# Mutating a minibinder against an ATP synthase F1 delta/epsilon domain protein

The target is the ATP synthase F1 complex delta/epsilon subunit N-terminal domain-containing protein from Bacteroidota.

Target sequence: MEVHIISPEGDVFQGTADAVFLPGTLGGFEVLDGHAPLVSTLGKGQVLVRRAAGFSDARMREGLAPQGEGTELSLEVSSGVAQTSEGRLTVLID

Starting binder: SIPPDVPQVAGLDPDDPVEREMAKRVLREALEILRRFIARAGGRSAEEGRRVRRRTRASLDAL

Structure prediction before any mutation:
């Protein structure tokens, strides 16, 4: 699954992931490859990006460091929007 | 039944009248957030600012 995470200041993450957990305002949820098109607003929490193969081929903002033996990336969010379309998850965070 | 090509708000049933009204509120909030992103879009350069605005505008237009 292709994932783009952006903020008003610029790009945050560009790469592939197996799953992304999102802190939706109606409750947390996880996006997997092959899901139906959806949209949500995001509240305060953390976006968790998981990839078993790691993130060596991803582009990410400096200062981000994957955990869980390089398979998990956590980002803090205060607000945002998540949207899927055509096999791509786009997350706008603030 | 759900119309094709209409994105669903995560966690809500569009066939439930109460949850459909909640979904409309979420979509309005999403639109306002996206408009604020466009207004604040910048970056380290003018080109990065234009790219962020273009990507945010595409998300807004898909709603």
């Amino acid at each position: 699954m292709e994932v783009h995470i952006i903020s008003p200041e610029g790009d945050v993450f560009q790469g592939t992931a197996d799953a992304v957990f999102l802190p939706g305002t109606l409750g947390g949820f996880e996006v997997l490859d092959g899901h139906a098109p959806l949209v949500s607003t995001l509240g305060k929490g953390q976006v968790l990006v998981r990839r078993a193969a790691g993130f060596s081929d991803a582009r990410m903002r400096e200062g981000l460091a994957p955990q869980g033996e390089g398979t998990e990336l956590s980002l803090e969010v205060s607000s945002g929007v998540a949207q899927t379309s055509e096999g791509r998850l786009t997350v706008l965070i603030d | 039944s759900i119309p094709p090509d209409v994105p669903q708000v995560a966690g809500l049933d569009p066939d439930d009248p109460v949850e459909r009204e909640m979904a409309k509120r979420v979509l309005r909030e999403a639109l306002e957030i996206l408009r604020r992103f466009i207004a604040r879009a910048g970056g380290r350069s003018a080109e990065e600012g234009r790219r962020v605005r273009r990507r945010t505008r595409a998300s807004l237009d898909a709603l």

Every structure here is computed, and every binding outcome is inferred from those structures, with nothing measured.

1. Do p.Leu12Met and p.Gly42Glu help or harm the binder's predicted binding? They harm it. In the starting design, loop residue Leu12 rests on the target's Leu26, and Gly42 makes a backbone hydrogen bond with the target's Pro8. The candidate has no reliable pose. Glutamate may resist a backbone shape that glycine allows, but either mutation could be responsible.

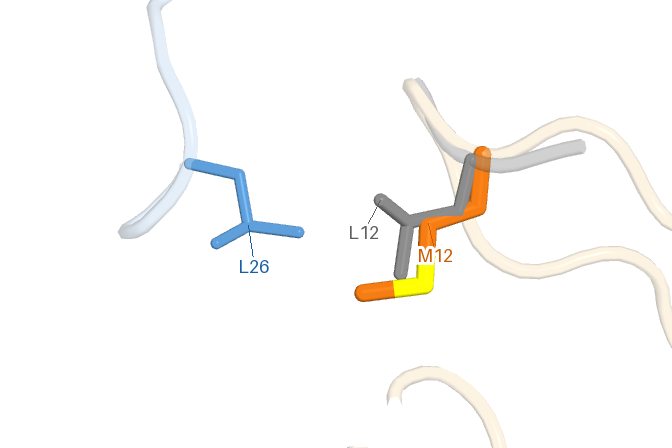
The p.Leu12Met site beside the target's Leu26, with the old side chain gray, the new one orange and target residues blue. Each close-up shows one of several predicted models, with close polar atoms joined by dashes; the text follows the consensus of the predictions, so the two can differ.

2. Is the binder improved by p.Glu32Arg? It appears not; predicted binding stays about the same. Neither side chain keeps a steady hold on the target from this spot on the first helix, which probably explains why reversing the charge matters so little.

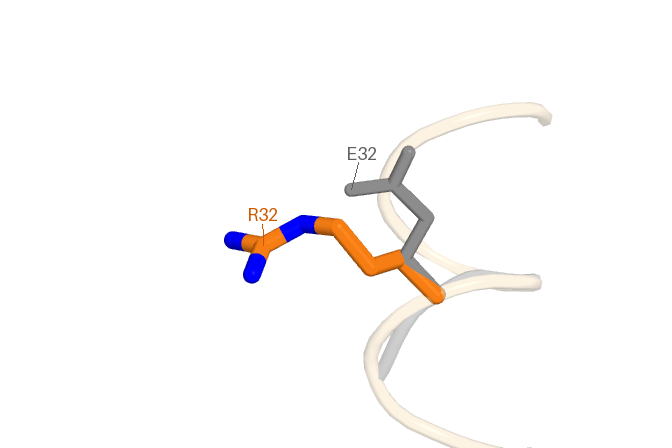
The p.Glu32Arg site, with no target residue near enough to draw.

3. Do p.Glu29Ala and p.Arg55Glu reduce predicted affinity? No, they leave it about as it is. Binder position 29 only grazes the target's Thr41, before and after. On the second helix, Glu55 lies against the target's Ile6 as arginine did and adds His4, so this contact seems not to need a positive charge.

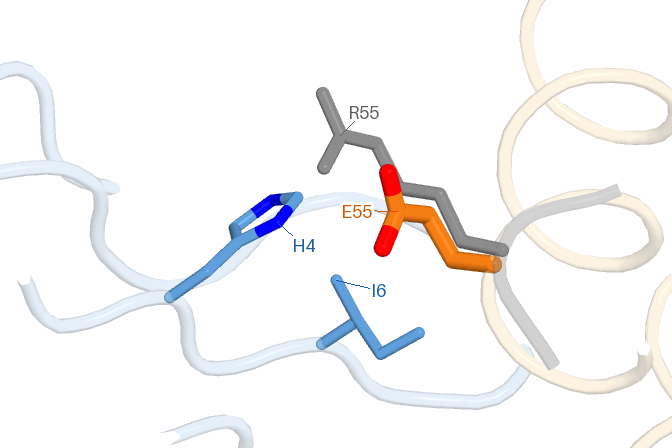
The p.Arg55Glu site with the target's His4 and Ile6.

4. Do p.Pro7Trp and p.Arg51Tyr help or harm predicted binding? Neither, really. Where Pro7 touched the target's Leu38, the larger tryptophan also covers Pro37, Val39, Gln83 and Thr84. Tyr51 trades a salt bridge with the target's Asp11 for packing there and hydrogen bonds to Asp11 and His4. However, binder Val26 leaves the target's Thr41 and binder Glu48 leaves its Gly10, so gains and losses may cancel.

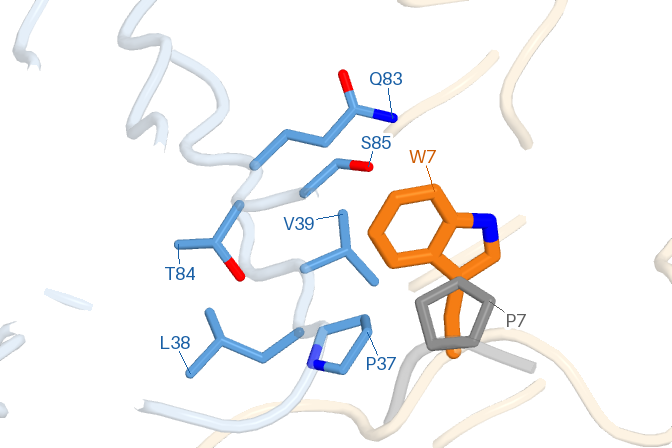
The p.Pro7Trp site with the target's Pro37, Leu38, Val39, Gln83, Thr84 and Ser85.

5. Is the binder improved by p.Ala30Ile and p.Val52Ser? It appears not; predicted binding worsens, and the pose becomes uncertain. Binder Ala30 sat against the target's Val81, and Val52 against its Gly10. Isoleucine may crowd the first site, or serine may remove useful nonpolar surface from the second.

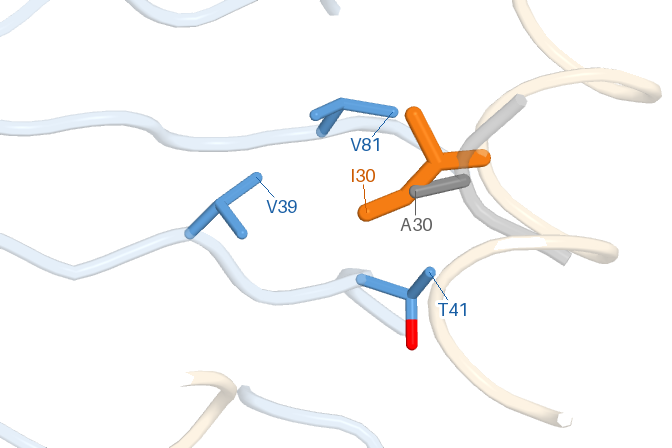
The p.Ala30Ile site with the target's Val39, Thr41 and Val81.

6. Do p.Glu29Asn and p.Gly43Arg reduce predicted affinity? Yes, they reduce it, and the model cannot settle on a placement. Binder Glu29 only brushed the target's Thr41, and Gly43 its Pro8 and Glu9. Position 29 has already tolerated alanine, so suspicion leans toward losing the flexible glycine between the helices, though that change is not tested alone.

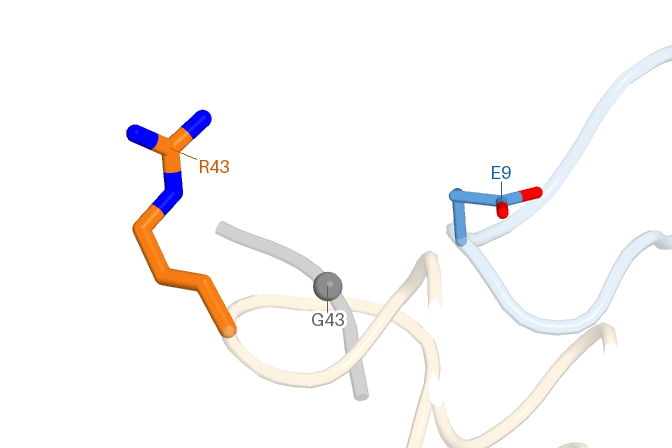
The p.Gly43Arg site near the target's Glu9, with the candidate laid onto the earlier pose.

7. Do p.Pro7Asp and p.Leu12Ile help or harm predicted binding? Neither, to any clear degree. Asp7 gives up proline's contact with the target's Leu38, and Ile12 hardly reaches the target's Leu26. Meanwhile binder Gln8 settles against the target's Pro37 and binder Val26 against its Ser40, perhaps compensating. The starting design remains the running best.

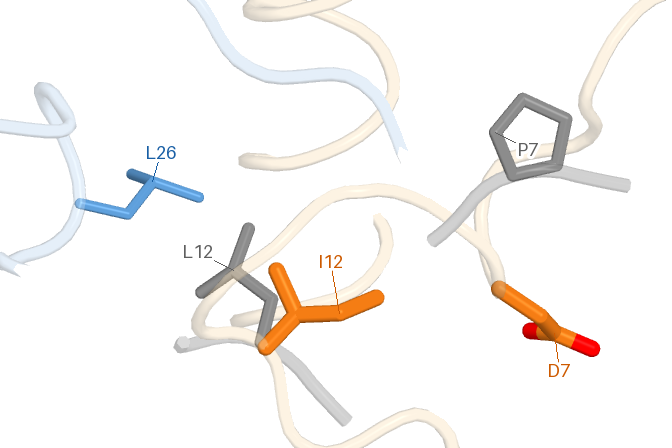
The p.Pro7Asp and p.Leu12Ile sites with the target's Leu26, the old binder laid onto the new pose.

8. Is the binder improved by p.Ala41Leu and p.Leu63Gln? It appears not; predicted binding weakens, with no dependable pose. Ala41, just past the first helix, skimmed the target's Pro8, while the terminal Leu63 lay on the target's Val39. Leucine may be too bulky beside Pro8, but the two effects cannot be separated.

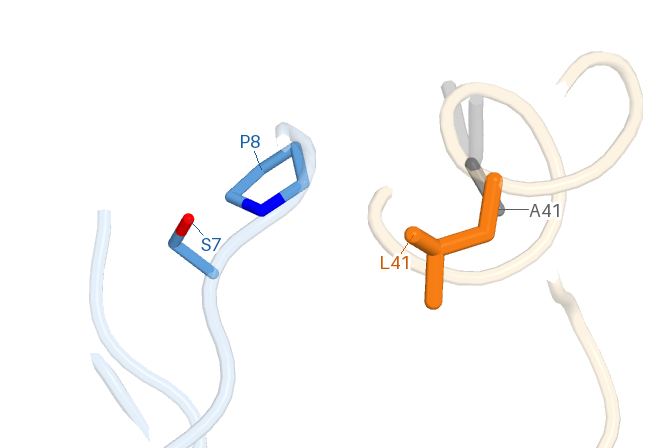
The p.Ala41Leu site with the target's Ser7 and Pro8.

9. Does p.Leu63Phe reduce predicted affinity? No, it raises it greatly, and this candidate becomes the running best. Oddly, Phe63 loses leucine's contact with the target's Val39 and finds no steady replacement. Instead, the pose shifts. Binder Phe37 gains the target's Ile6, Ala41 closes on its Pro8, and Ser45 hydrogen-bonds to the backbone of its Ser7. Binder Leu34, Phe37 and Glu48 let go of the target's Leu92, Asp94 and Gly10, respectively. The benefit probably lies in this new seating, although the contacts do not show why phenylalanine prompts it.

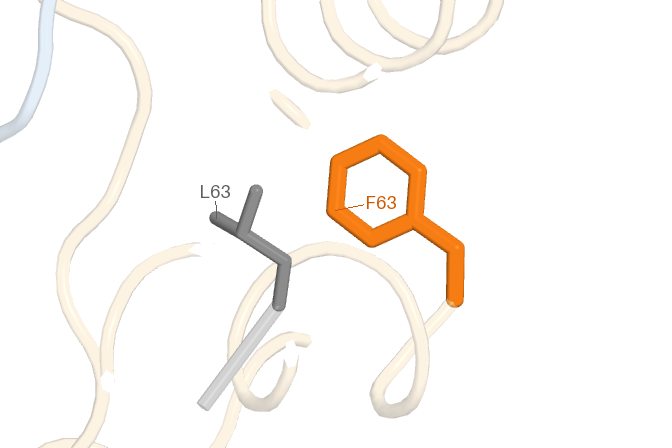
The p.Leu63Phe site, with the old binder laid onto the new pose and no target residue near enough to draw.

10. Do p.Leu27Phe and p.Val52Ile help or harm predicted binding? They harm it badly, leaving no trustworthy pose. In the running best, binder Leu27 just reaches the target's Val39, while Val52 nestles against the target's Gln83 and Leu92 and makes a backbone hydrogen bond to Gln83. Both replacements add bulk, which either site may lack room for.

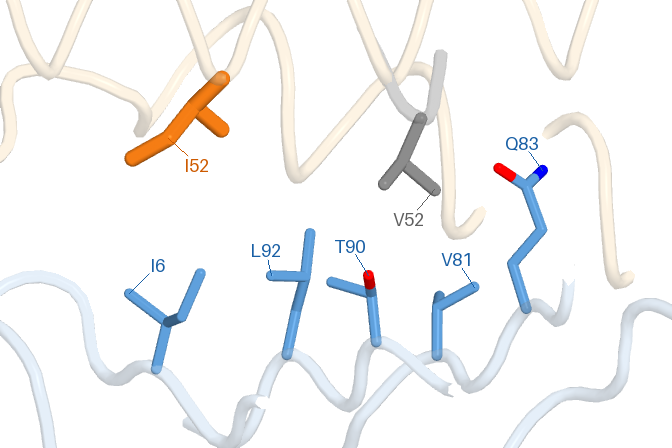
The p.Val52Ile site with the target's Ile6, Val81, Gln83, Thr90 and Leu92, the candidate laid onto the earlier pose.

11. Is the binder improved by p.Ser1Gly and p.Val18Ala? It appears so; predicted binding strengthens, and both mutations join the running best. Neither the N-terminal residue nor position 18 on the first helix steadily touches the target, before or after. Binder Ser45 gains a hydrogen bond to the backbone of the target's Gly10. Alanine suits helices better than valine, which may help, but the contacts offer no direct explanation.

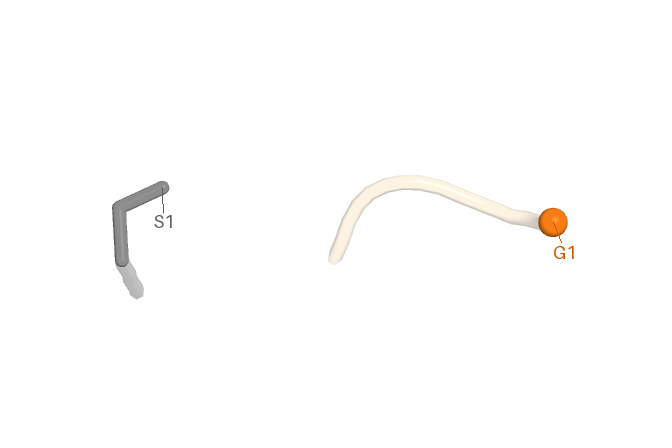
The p.Ser1Gly site, with the old binder laid onto the new pose and no target residue close enough to show.

12. Do p.Val26Leu and p.Arg55Glu reduce predicted affinity? No, it stays roughly level. The longer side chain at binder position 26 keeps the target's Leu26 and Thr41 and adds Ser40. Arg55 lay on the target's Gln83 and hydrogen-bonded to its Ser85; Glu55 instead bonds to Gln83, as does binder Arg51. Possibly offsetting this, binder Pro7 slips off the target's Val39 and Gln83, and binder Ala10 off its Phe29.

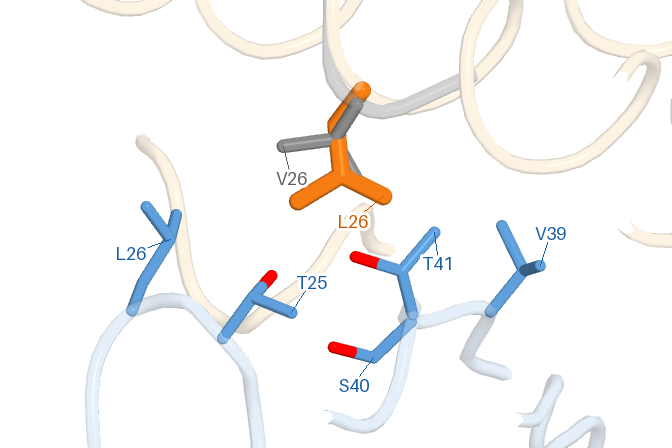
The p.Val26Leu site with the target's Thr25, Leu26, Val39, Ser40 and Thr41.

13. Do p.Ala30Pro and p.Arg40Asp help or harm predicted binding? They harm it severely, and no convincing complex emerges. Proline replaces the alanine facing the target's Val81 and is likely to disrupt the first helix. Binder Arg40 lay on the target's Pro8 and formed salt bridges with its Glu9 and Asp94, acids that should repel aspartate. Either change could be enough.

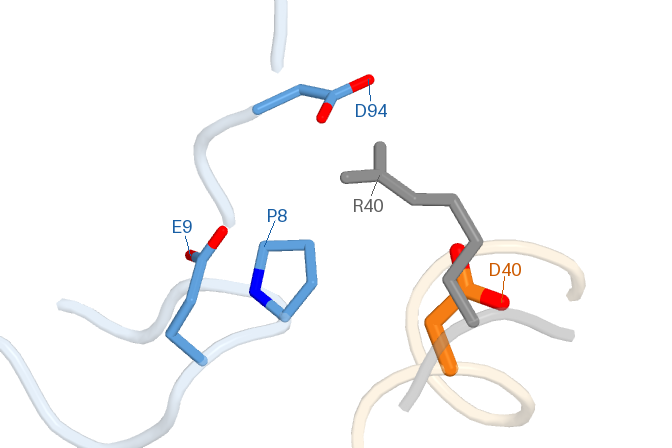
The p.Arg40Asp site with the target's Pro8, Glu9 and Asp94.

14. Is the binder improved by p.Ala10Val and p.Ser45Arg? It appears not; predicted binding is far worse, and the pose is unresolved. Binder Ala10 touched the target's Phe29 and Leu38 and paired backbones with its Val39. Ser45, on the second helix, sat against the target's Pro8 and hydrogen-bonded to the backbone of its Ser7 and Gly10. A long arginine would struggle to reproduce that close fit, though this pair alone cannot assign blame.

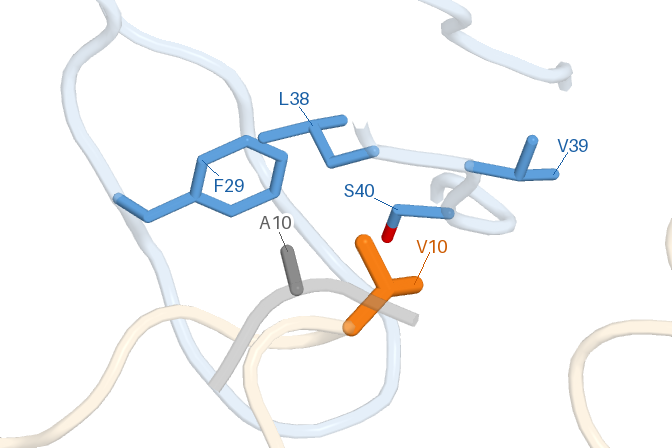
The p.Ala10Val site with the target's Phe29, Leu38, Val39 and Ser40.

15. Does p.Arg51Tyr reduce predicted affinity? Yes, sharply, and the binder no longer docks reliably. Arg51 only grazed the target's Thr90, so lost contacts explain little. The same mutation was tolerated in candidate 4, alongside p.Pro7Trp, when position 51 faced the target's Asp11. The shifted pose may leave a rigid ring less room.

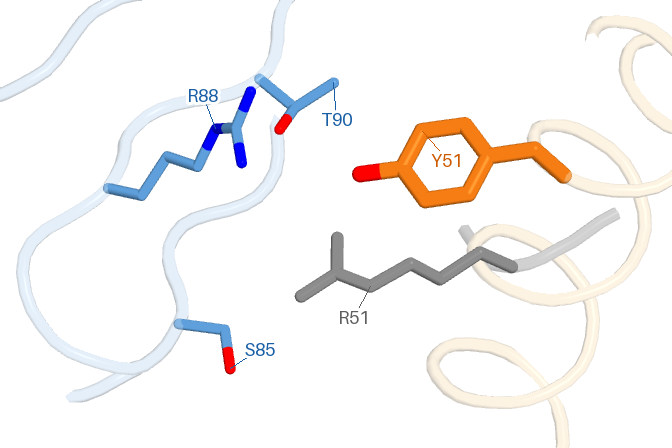
The p.Arg51Tyr site with the target's Ser85, Arg88 and Thr90, the candidate laid onto the earlier pose.

16. Do p.Phe37Gln and p.Arg40Leu help or harm predicted binding? They harm it greatly, with no credible pose remaining. Binder Phe37 covered the target's Ile6, Ser7, Pro8 and Leu92, a largely nonpolar patch that polar glutamine should suit poorly. Leucine cannot make Arg40's salt bridges to the target's Glu9 and Asp94. Both losses plausibly contribute.

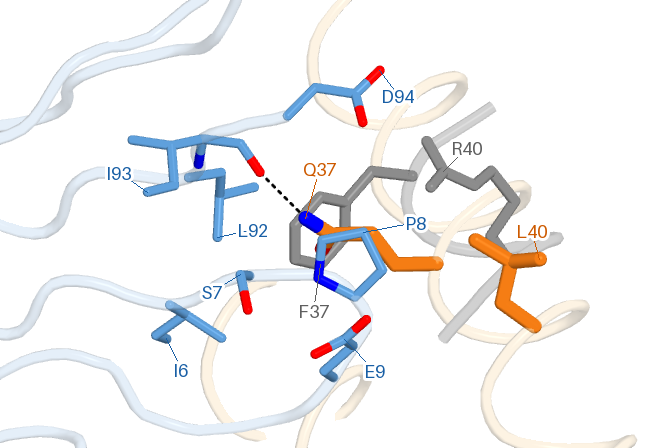
The p.Phe37Gln and p.Arg40Leu sites with the target's Ile6, Ser7, Pro8, Glu9, Leu92, Ile93 and Asp94.

17. Is the binder improved by p.Ala10Val and p.Phe63Leu? It appears so; predicted binding rises, and this becomes the running best. Val10 keeps alanine's contacts with the target's Phe29, Leu38 and Val39, and also reaches Ser40. Binder Leu27 now rests on the target's Val39. Neither residue at position 63 holds the target steadily, so the gain may come from valine, whose branched shape suits strand pairing, though it is not isolated. Its tolerance here also points to p.Ser45Arg as the likelier problem in candidate 14.

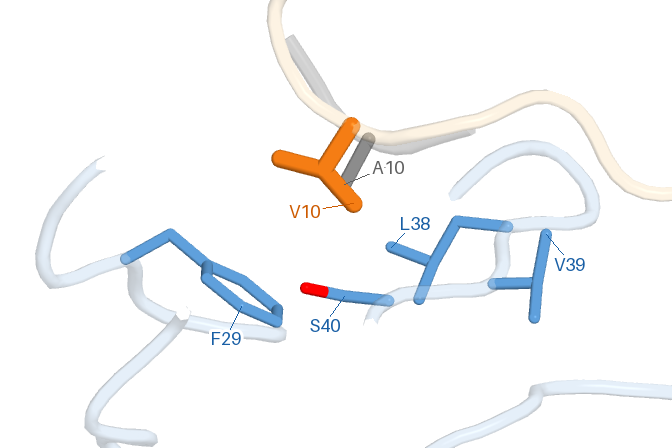
The p.Ala10Val site among the target's Phe29, Leu38, Val39 and Ser40.

18. Does p.Leu34Tyr reduce predicted affinity? Yes, it reduces it. On the first helix, Tyr34 keeps leucine's contact with the target's Val81 and adds Leu92, while binder Glu48 gains a salt bridge with the target's Arg88. But binder Ile33 comes away from the target's Thr41. The larger, more polar ring may disturb the helix's fit despite the added contacts.

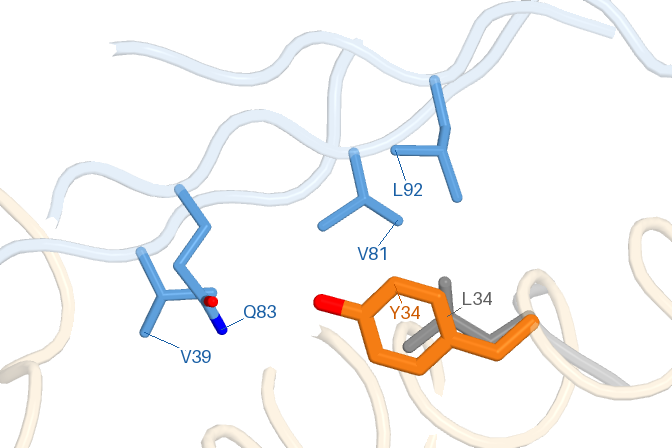
The p.Leu34Tyr site with the target's Val39, Val81, Gln83 and Leu92.

The best design overall is candidate 17, predicted to bind far better than the start, with a confidently modelled interface. It carries p.Ser1Gly, p.Ala10Val and p.Val18Ala. Position 63 is leucine again, so phenylalanine is apparently not needed to keep the improvement.

Final binder: GIPPDVPQVVGLDPDDPAEREMAKRVLREALEILRRFIARAGGRSAEEGRRVRRRTRASLDAL

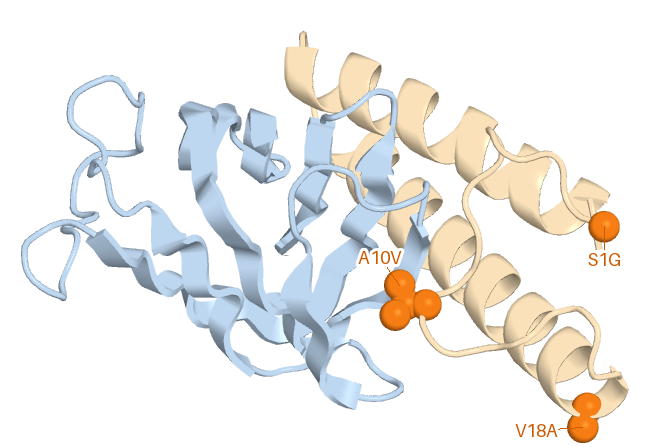
The whole final complex, with the target pale blue, the binder pale orange and side chains that differ from the start as orange spheres.

So what does this target want? The predictions favor an N-terminal loop whose Gln8 and Val10 pair backbones with the target's Pro37 and Val39, with a compact nonpolar side chain at position 10 against the target's Phe29 and Leu38. Along the first helix, they favor hydrophobic residues at 26 and 27, a small Ala30, and aliphatic Ile33 and Leu34, together covering the target's Leu26, Val39, Thr41 and Val81.

Around the target's Pro8, the favored binder has an aromatic Phe37 reaching Ile6 and Leu92, a positive Arg40 for Glu9 and Asp94, a small Ala41, and Ser45 bonding to the target's backbone. Binder Val52 sits against the target's Gln83, Thr90 and Leu92. Much of this rests on paired mutations, so individual preferences remain tentative.

Binder positions 7, 32 and 55 look forgiving. The predictions argue against tyrosine at 34, or at 51 in the shifted pose. More tentatively, they discourage replacing the glycines at 42 and 43, adding bulk at 30, 41 or 45, putting proline in the first helix, removing the charge at 40, or swapping out Phe37 or Val52.